# Substitutions in a minibinder against a DUF2383 protein

The target was a DUF2383 domain-containing protein from Eubacteriales.

Target sequence: MTTHPDTLNLLRETDLGVQMGLYTFDQLLDRIKDDRLKQIVTASRNDHRRLQGELRDLIKGYGSYEEDPSLMTKAMAWMTGNMKMSMDDSDQTAADIITRGCDMGTKTLYKYMNQYDHADLSVRDTARKLIAAEEDLEKQLHPFL

Starting minibinder: MDFDEDDDEEYEEVADKLDEVFEKIVDASDAEEALKLLEAAIKEYSKETGFEDFPEELRELRKKNNLTVSQFRFIIFILRIALLLIYAKKRK

Computed backbone of the complex, before any changes:
Amino acid sequence: MTTHPDTLNLLRETDLGVQMGLYTFDQLLDRIKDDRLKQIVTASRNDHRRLQGELRDLIKGYGSYEEDPSLMTKAMAWMTGNMKMSMDDSDQTAADIITRGCDMGTKTLYKYMNQYDHADLSVRDTARKLIAAEEDLEKQLHPFL
Amino acid sequence: MDFDEDDDEEYEEVADKLDEVFEKIVDASDAEEALKLLEAAIKEYSKETGFEDFPEELRELRKKNNLTVSQFRFIIFILRIALLLIYAKKRK
Repeated sequence: MTTHPDTLNLLRETDLGVQMGLYTFDQLLDRIKDDRLKQIVTASRNDHRRLQGELRDLIKGYGSYEEDPSLMTKAMAWMTGNMKMSMDDSDQTAADIITRGCDMGTKTLYKYMNQYDHADLSVRDTARKLIAAEEDLEKQLHPFL
Repeated sequence: MDFDEDDDEEYEEVADKLDEVFEKIVDASDAEEALKLLEAAIKEYSKETGFEDFPEELRELRKKNNLTVSQFRFIIFILRIALLLIYAKKRK
């Protein structure tokens, strides 16, 4: 199968965007106290997990780009395990961090969709689903800012 | 926006600065530019993180030549979340 480089590049960037979202939720969900906020973020984590499954299927279908996940896992563990300062646990801070992440994520993904404009529709459609999920999340978080 | 009760300029300045670093890495022309931006951010916040230099485990990743602009972007994203939580705590 001959695959345009744009398809593989957009697929990688979309997958990374989902990983960034899931990482954010993994760091913040246990800190969230308000039940409504926790429900909103949990629902979005479930949406991101569904997108992660779609992306894994697409990666597999395109002959699988295999990165060594242990390197990024080690970087994440190092970052979280070696910080020496106390960290905030307020719902307002969690909502702010997630909202900023949604803005960064959607802006970045639109830039890549424009750059990788020859990517297959299946990958472009998945990228649009991620953008929609992040925009919906951001909208729901407004009352908690 | 909470204008009058939110005088924590340090948190907002750090948040805006780290968002800017992330965006500069998105726009970086190559991995070397992205790495320089990441190293500068790590050094700038070394007091808060306790890292005086590029951490040994991340230095090992760098030496393997398998880090890309996107991976440096993810590393700054991770660092950003930790720093914002630290600076938000300092507001209290």

All structures and changes in binding described here were computed, not measured.

## Mutant 1

The binder's helix 4 received tyrosine in place of Leu79, which touched target Met79, and histidine in place of Ile81, which touched target Tyr23 and Thr24. With these engineered in, the target was predicted to find the binder a looser partner. Both new rings reached more target residues, but binder Leu85 lost target Leu28. Polar groups may have suited this largely greasy surface poorly.

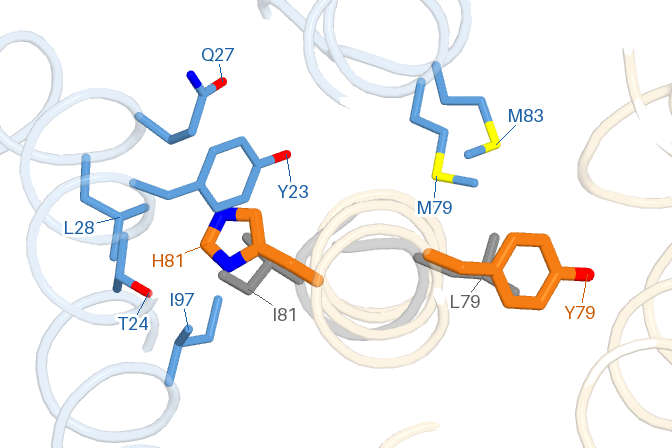
Histidine in place of Ile81 and tyrosine in place of Leu79 near target Tyr23, Thr24 and Met79, with old side chains gray, new ones orange and target residues blue. In every panel, a dashed line is a polar contact in that particular model; the text goes by what most predictions agree on, which may be fewer bonds.

## Mutant 2

Helix 3 took phenylalanine in place of Leu58, which had no stable contact. Helix 4 took tyrosine in place of Phe77, valine in place of Ile81 and phenylalanine in place of Leu85. These three had covered target Met20, Tyr23, Thr24, Leu28, Met87 and Ile97. In the model, the changes rendered the binder far less sticky. Despite new contacts, Val81 left target Tyr23 and Thr24, and Phe85 lacked leucine's backbone hydrogen bond to target Asp88. Either loss could have mattered.

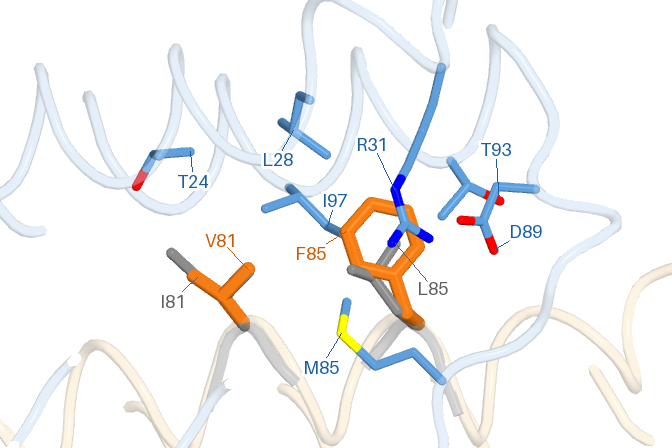
Phenylalanine in place of Leu85 and valine in place of Ile81, with target Thr24, Leu28, Arg31 and Ile97.

## Mutant 3

This mutant carried valine in place of Phe22 (helix 1), tyrosine in place of Phe51 (a loop), and serine in place of Arg73 and isoleucine in place of Arg80 (helix 4). Phe22 and Arg80 had touched target Met104, Phe51 target Trp78, Met79 and Asn82, and Arg73 target Glu13 and Tyr112. Predicted affinity was greatly diminished versus the parent. Tyr51 hydrogen-bonded to target Asn82, but Ser73 and Ile80 held nothing steadily, so shortening both arginines was a plausible cost.

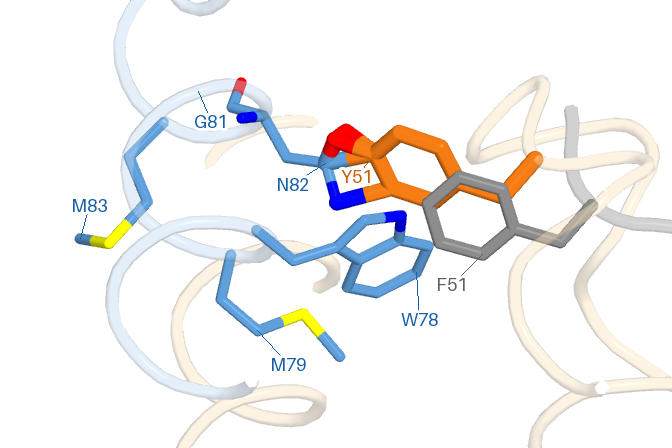
Tyrosine in place of Phe51, with target Trp78, Met79 and Asn82.

## Mutant 4

Helix 4 received histidine in place of Phe77, tyrosine in place of Arg80, arginine in place of Ala82 and glycine in place of Ala88. The old residues had met target Met20, Met104, Met83 (faintly) and Thr93, respectively. The modelled complex was likely no tighter or looser than the parent's. His77 hydrogen-bonded to target Thr24 and the Met20 backbone, and Arg82 reached target Thr80 and Met83. These gains perhaps offset a lost salt bridge between binder Asp16 and target Arg100.

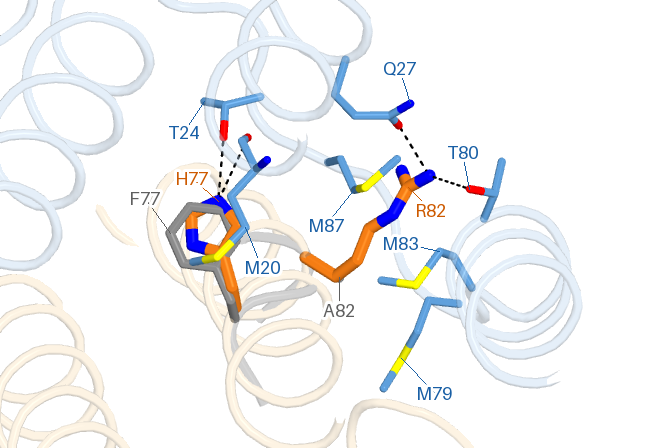
Arginine in place of Ala82 and histidine in place of Phe77, with target Met20, Thr24, Thr80 and Met83.

## Mutant 5

Helix 1 took glutamate in place of Asp16, a salt-bridge partner of target Arg100, and helix 3 took glutamine in place of Glu57, which grazed target Trp78. The target was expected to find this an essentially unchanged partner. Gln57 hydrogen-bonded to Trp78, while Glu16 lost the bridge. Binder Glu12 and Asp19 still held Arg100, which probably cushioned the loss.

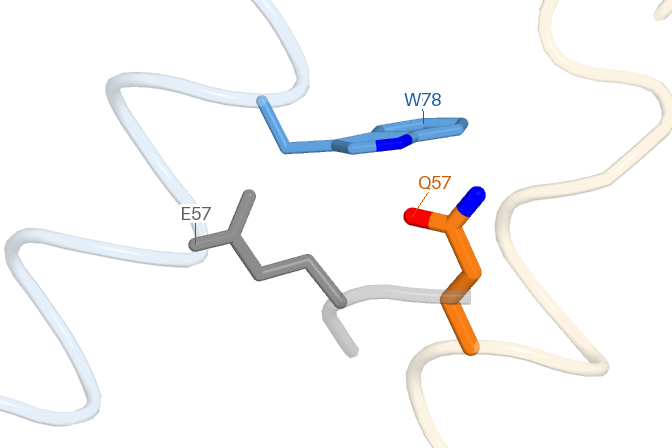
Glutamine in place of Glu57 beside target Trp78, with the old binder laid onto the new pose.

## Mutant 6

Helix 4 carried valine in place of Phe77, which touched target Met20, and serine in place of Ile78, which touched target Tyr23, Met76 and Met79. The pair left the modelled binder about as sticky as before. Val77 kept Met20, and Ser78 gave up the methionines but hydrogen-bonded to Tyr23. Neither position seemed to require bulk here.

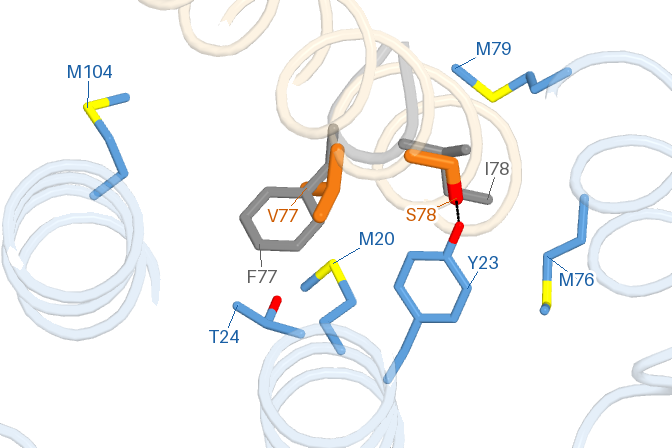
Serine in place of Ile78 and valine in place of Phe77, with target Met20, Tyr23 and Met76.

## Mutant 7

Helix 1 received valine in place of Ala15, which lay against target Arg100, and proline in place of Glu23, which formed a salt bridge with target Lys107. Computed affinity fell far below the parent's. Val15 still touched Arg100, but Pro23 made no lasting contact. Proline lacks both the charge and the backbone NH that a helix uses, making it the likelier culprit.

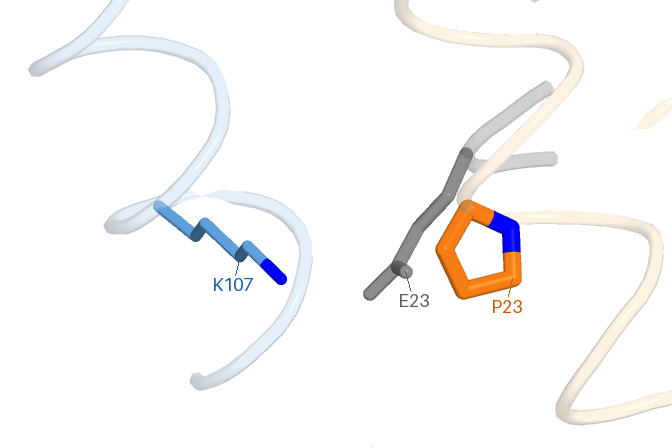
Proline in place of Glu23, with target Lys107.

## Mutant 8

Helix 1 took lysine in place of Tyr11, arginine in place of Glu12 and threonine in place of Asp27, where the old residues had bonded to target Asp96, Arg100 and Lys111, respectively. Helix 4 took leucine in place of Phe74, which nestled among target Leu16, Gln19, Met20, Tyr23 and Met72. The predicted complex was likely far looser than the parent's. No reliable pose emerged, so the new contacts were unknown. Removing acids and adding positive charge opposite a basic patch may have contributed.

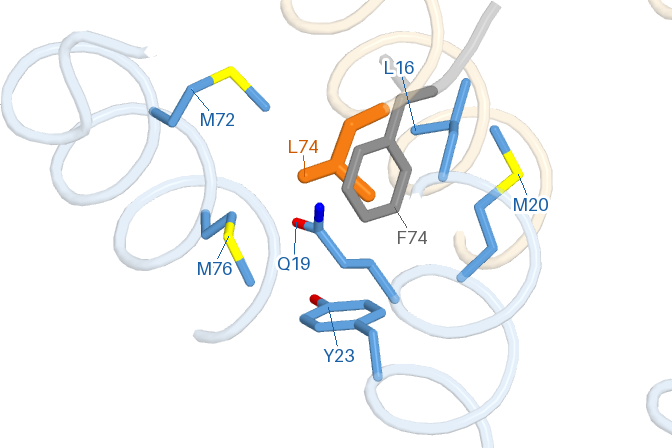
Leucine in place of Phe74, with target Leu16, Met20, Tyr23 and Met72.

## Mutant 9

The substitutions were tyrosine in place of Phe22, against target Met104, and arginine in place of Ser70, which hydrogen-bonded from helix 4 to target Glu13. The target was predicted to find this binder a tighter partner, and it became the parent. Tyr22 kept Met104. Arg70 lay along target Arg12, Glu13 and Leu16 and formed salt bridges with target Glu13 and Glu67. That pairing probably outweighed repulsion from Arg12, although neither substitution was tested alone.

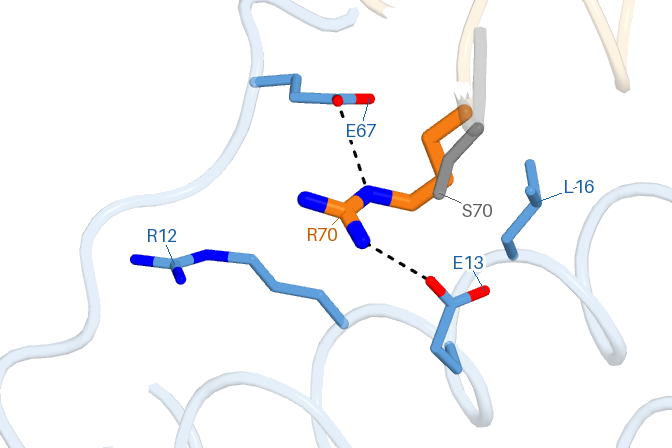
Arginine in place of Ser70, with target Arg12, Glu13, Leu16 and Glu67.

## Mutant 10

Helix 4 received tyrosine in place of Gln71, which touched target Leu71 and Met72, and valine in place of Ala88, which touched target Asp88 and Thr93. These rendered the modelled binder much less sticky. Tyr71 added target Leu16 and Glu67, but binder Tyr11, Glu12 and Ala15 lost their hold on target Asp96 and Arg100. The extra bulk may have shifted the binder.

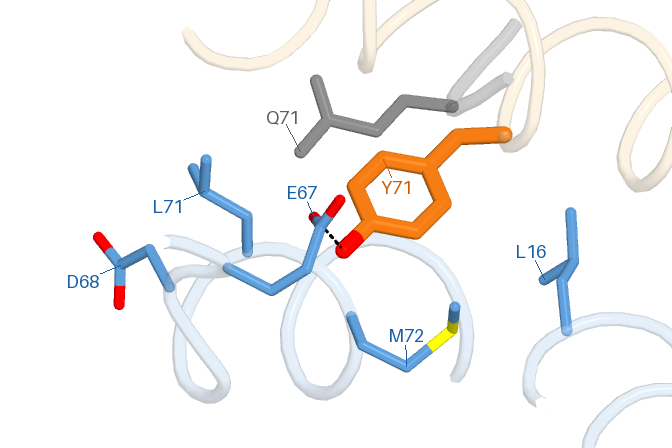
Tyrosine in place of Gln71, with target Leu16, Glu67, Leu71 and Met72.

## Mutant 11

This mutant had methionine in place of Phe51, the loop residue against target Trp78, Met79 and Asn82, and leucine in place of Arg73, which bonded to target Glu13 and Tyr112. Predicted affinity was roughly retained. Met51 kept only Trp78, while Leu73 settled against target Leu16 and Met20. Hydrophobic packing apparently could stand in for the arginine's polar bonds.

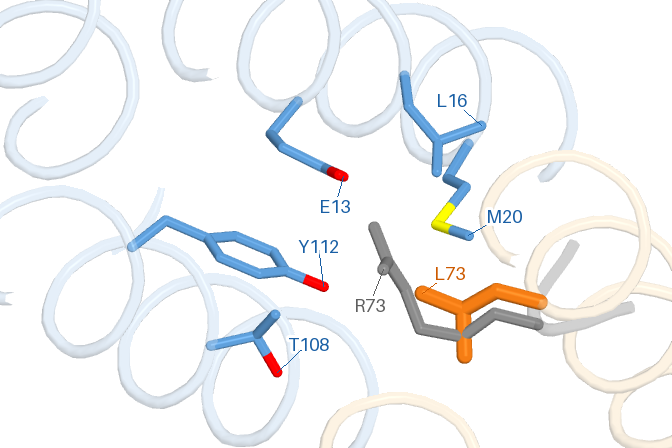
Leucine in place of Arg73, with target Glu13, Leu16, Met20 and Tyr112.

## Mutant 12

Helix 4 took glutamine in place of Arg73, the partner of target Glu13 and Tyr112, and glutamate in place of Lys89, which rested on target Ser86, Met87 and Asp88. The computed complex was likely about as tight as the parent's. Gln73 hydrogen-bonded to both of arginine's partners, and Glu89 kept Met87. Neither positive charge appeared essential.

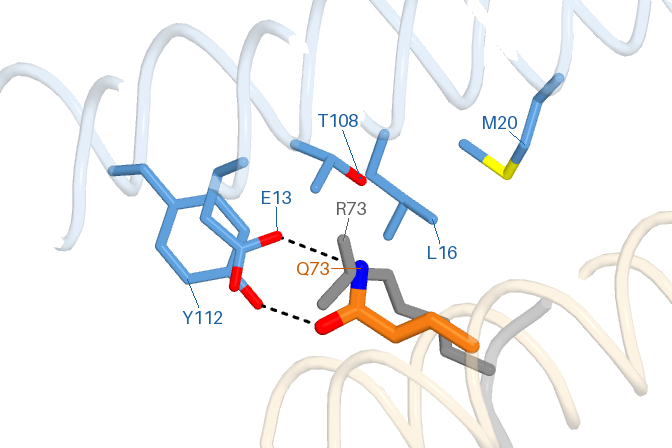
Glutamine in place of Arg73, with target Glu13, Leu16 and Tyr112.

## Mutant 13

The binder received leucine in place of Tyr22, Gln71 and Arg73, and tyrosine in place of Phe74. Tyr22 had touched target Met104, Gln71 target Leu71 and Met72, Arg73 target Glu13 and Tyr112, and Phe74 target Leu16, Met20, Met72 and Met76. The target was expected to find this a looser partner. Most contacts persisted, but this time Leu73 only brushed Leu16, and binder Phe77 and Arg80 lost Met104. Placing a hydroxyl among the greasy neighbors of position 74 may also have hurt.

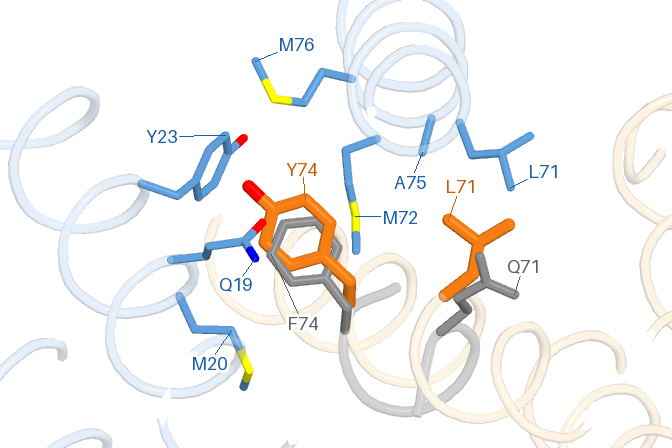
Tyrosine in place of Phe74 and leucine in place of Gln71, with target Met20, Leu71, Met72 and Met76.

## Mutant 14

A binder loop took valine in place of Lys47 and tyrosine in place of Thr49, both largely clear of the target. Helix 4 took tyrosine in place of Leu85 and lysine in place of Ala88, which had met target Leu28, Met87, Asp88, Thr93 and Ile97. The model showed a less sticky binder. Tyr85 reached target Arg31 but, like Phe85 earlier, lost the backbone bond to Asp88, and Lys88 scarcely touched Thr93. This end of the helix seemed intolerant of larger side chains at these positions.

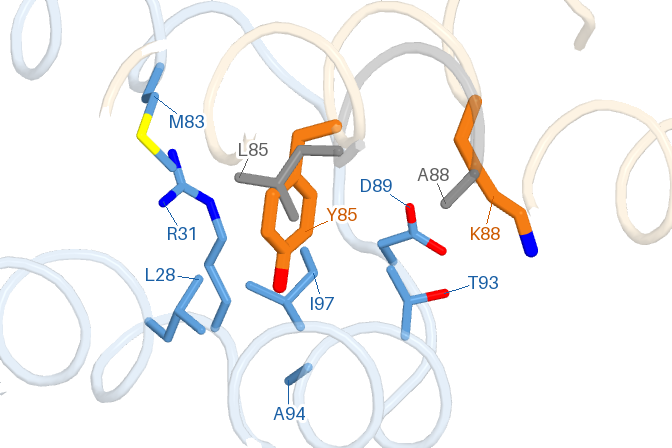
Tyrosine in place of Leu85 and lysine in place of Ala88, with target Leu28, Arg31, Thr93 and Ile97.

## Mutant 15

Helix 3 received lysine in place of Glu57, which grazed target Lys74. Helix 4 received serine in place of Ile78, valine in place of Ile86 and alanine in place of Lys89. Ile78 had touched target Tyr23, Ala75, Met76 and Met79, and the other two the target's loop around Met87. Predicted affinity improved, and this mutant became the parent. Lys57 lay against target Trp78 and Met79 and hydrogen-bonded to the Trp78 backbone, while binder Phe51 moved to target Thr80 and Met87. Ser78 kept Tyr23 and Met76, and Val86 and Ala89 kept Met87. Smaller side chains may have allowed closer seating, but no substitution could be credited alone.

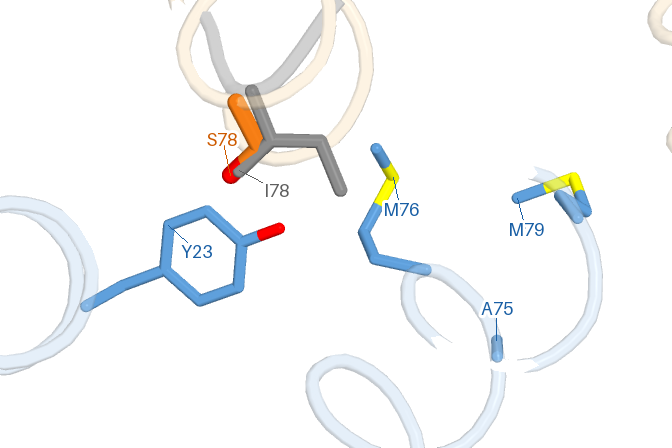
Serine in place of Ile78, with target Tyr23, Ala75, Met76 and Met79.

## Mutant 16

This mutant carried glutamate in place of Asp19 in helix 1, with alanine in place of Arg73, valine in place of Phe77 and isoleucine in place of Arg80 in helix 4. Asp19 had paired with target Arg100, Arg73 with target Glu13 and Tyr112, and Arg80 with the target's Ile97 backbone, while Phe77 covered target Met20, Gly101 and Met104. The modelled complex was likely looser than the parent's. Glu19 kept its salt bridge, but Ala73 and Val77 hardly reached the target, and Ile80 lost the backbone bond. Valine had been tolerated at 77 before, so the combined trimming was perhaps responsible.

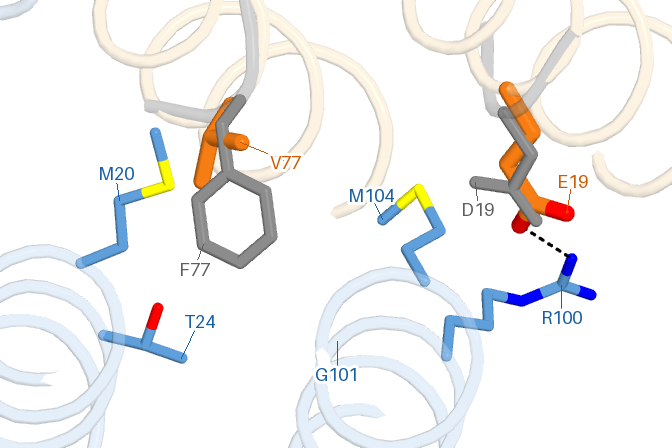
Glutamate in place of Asp19 and valine in place of Phe77, with target Met20, Arg100 and Met104.

## Mutant 17

Helix 4 took tryptophan in place of Arg73, which bonded to target Glu13 and Tyr112, and tyrosine in place of Arg80, which met target Met104 and the Ile97 backbone. The target was predicted to find this a far looser partner. Trp73 touched only target Leu16, Tyr80 kept only Met104, and binder Glu12 lost target Arg100. Tyr80 had been tolerated in mutant 4, so suspicion fell on the bulky tryptophan, though the parents differed.

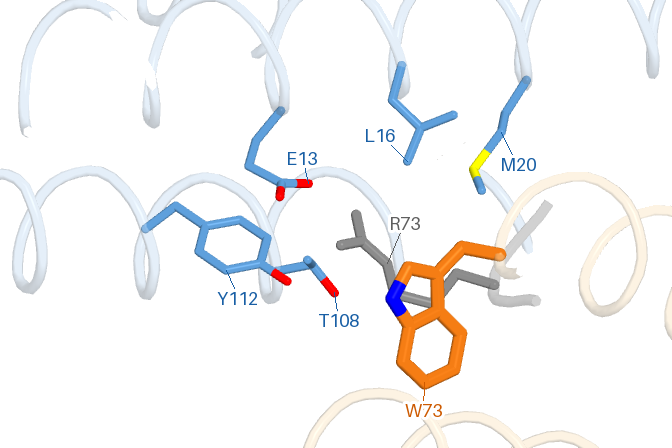
Tryptophan in place of Arg73, with target Glu13, Leu16, Met20 and Tyr112.

## What the predictions favored

Mutant 15 was the best design, with a confidently modelled interface and predicted binding far better than the start's. It carried Tyr22, Lys57, Arg70, Ser78, Val86 and Ala89.

Final sequence: MDFDEDDDEEYEEVADKLDEVYEKIVDASDAEEALKLLEAAIKEYSKETGFEDFPEKLRELRKKNNLTVRQFRFIIFSLRIALLLVYAAKRK

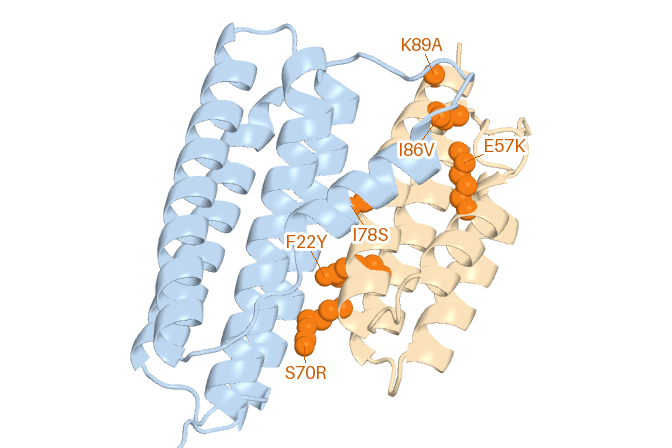
The whole final complex, with the target pale blue, the binder pale orange and side chains that differ from the start as orange spheres.

The predictions favored a mostly hydrophobic helix 4, with binder Phe74 among target Leu16, Met20, Tyr23 and the nearby methionines, and aliphatic Ile81 and Leu85 against target Leu28 and Ile97. Small residues suited binder positions 78 and 88. On helix 1, they favored acids at 12, 19, 23 and 27, facing target Arg100, Lys107 and Lys111, and an aromatic at 22 against target Met104. At the edges, binder Arg70 paired with target Glu13, and binder Lys57 reached target Trp78. Position 73 accepted arginine, glutamine or sometimes leucine.

The changes to avoid, all inferred from combined substitutions, were proline or lost negative charge along helix 1, aromatics at 71 or 85, larger residues at 88, and either very small residues or tryptophan at 73.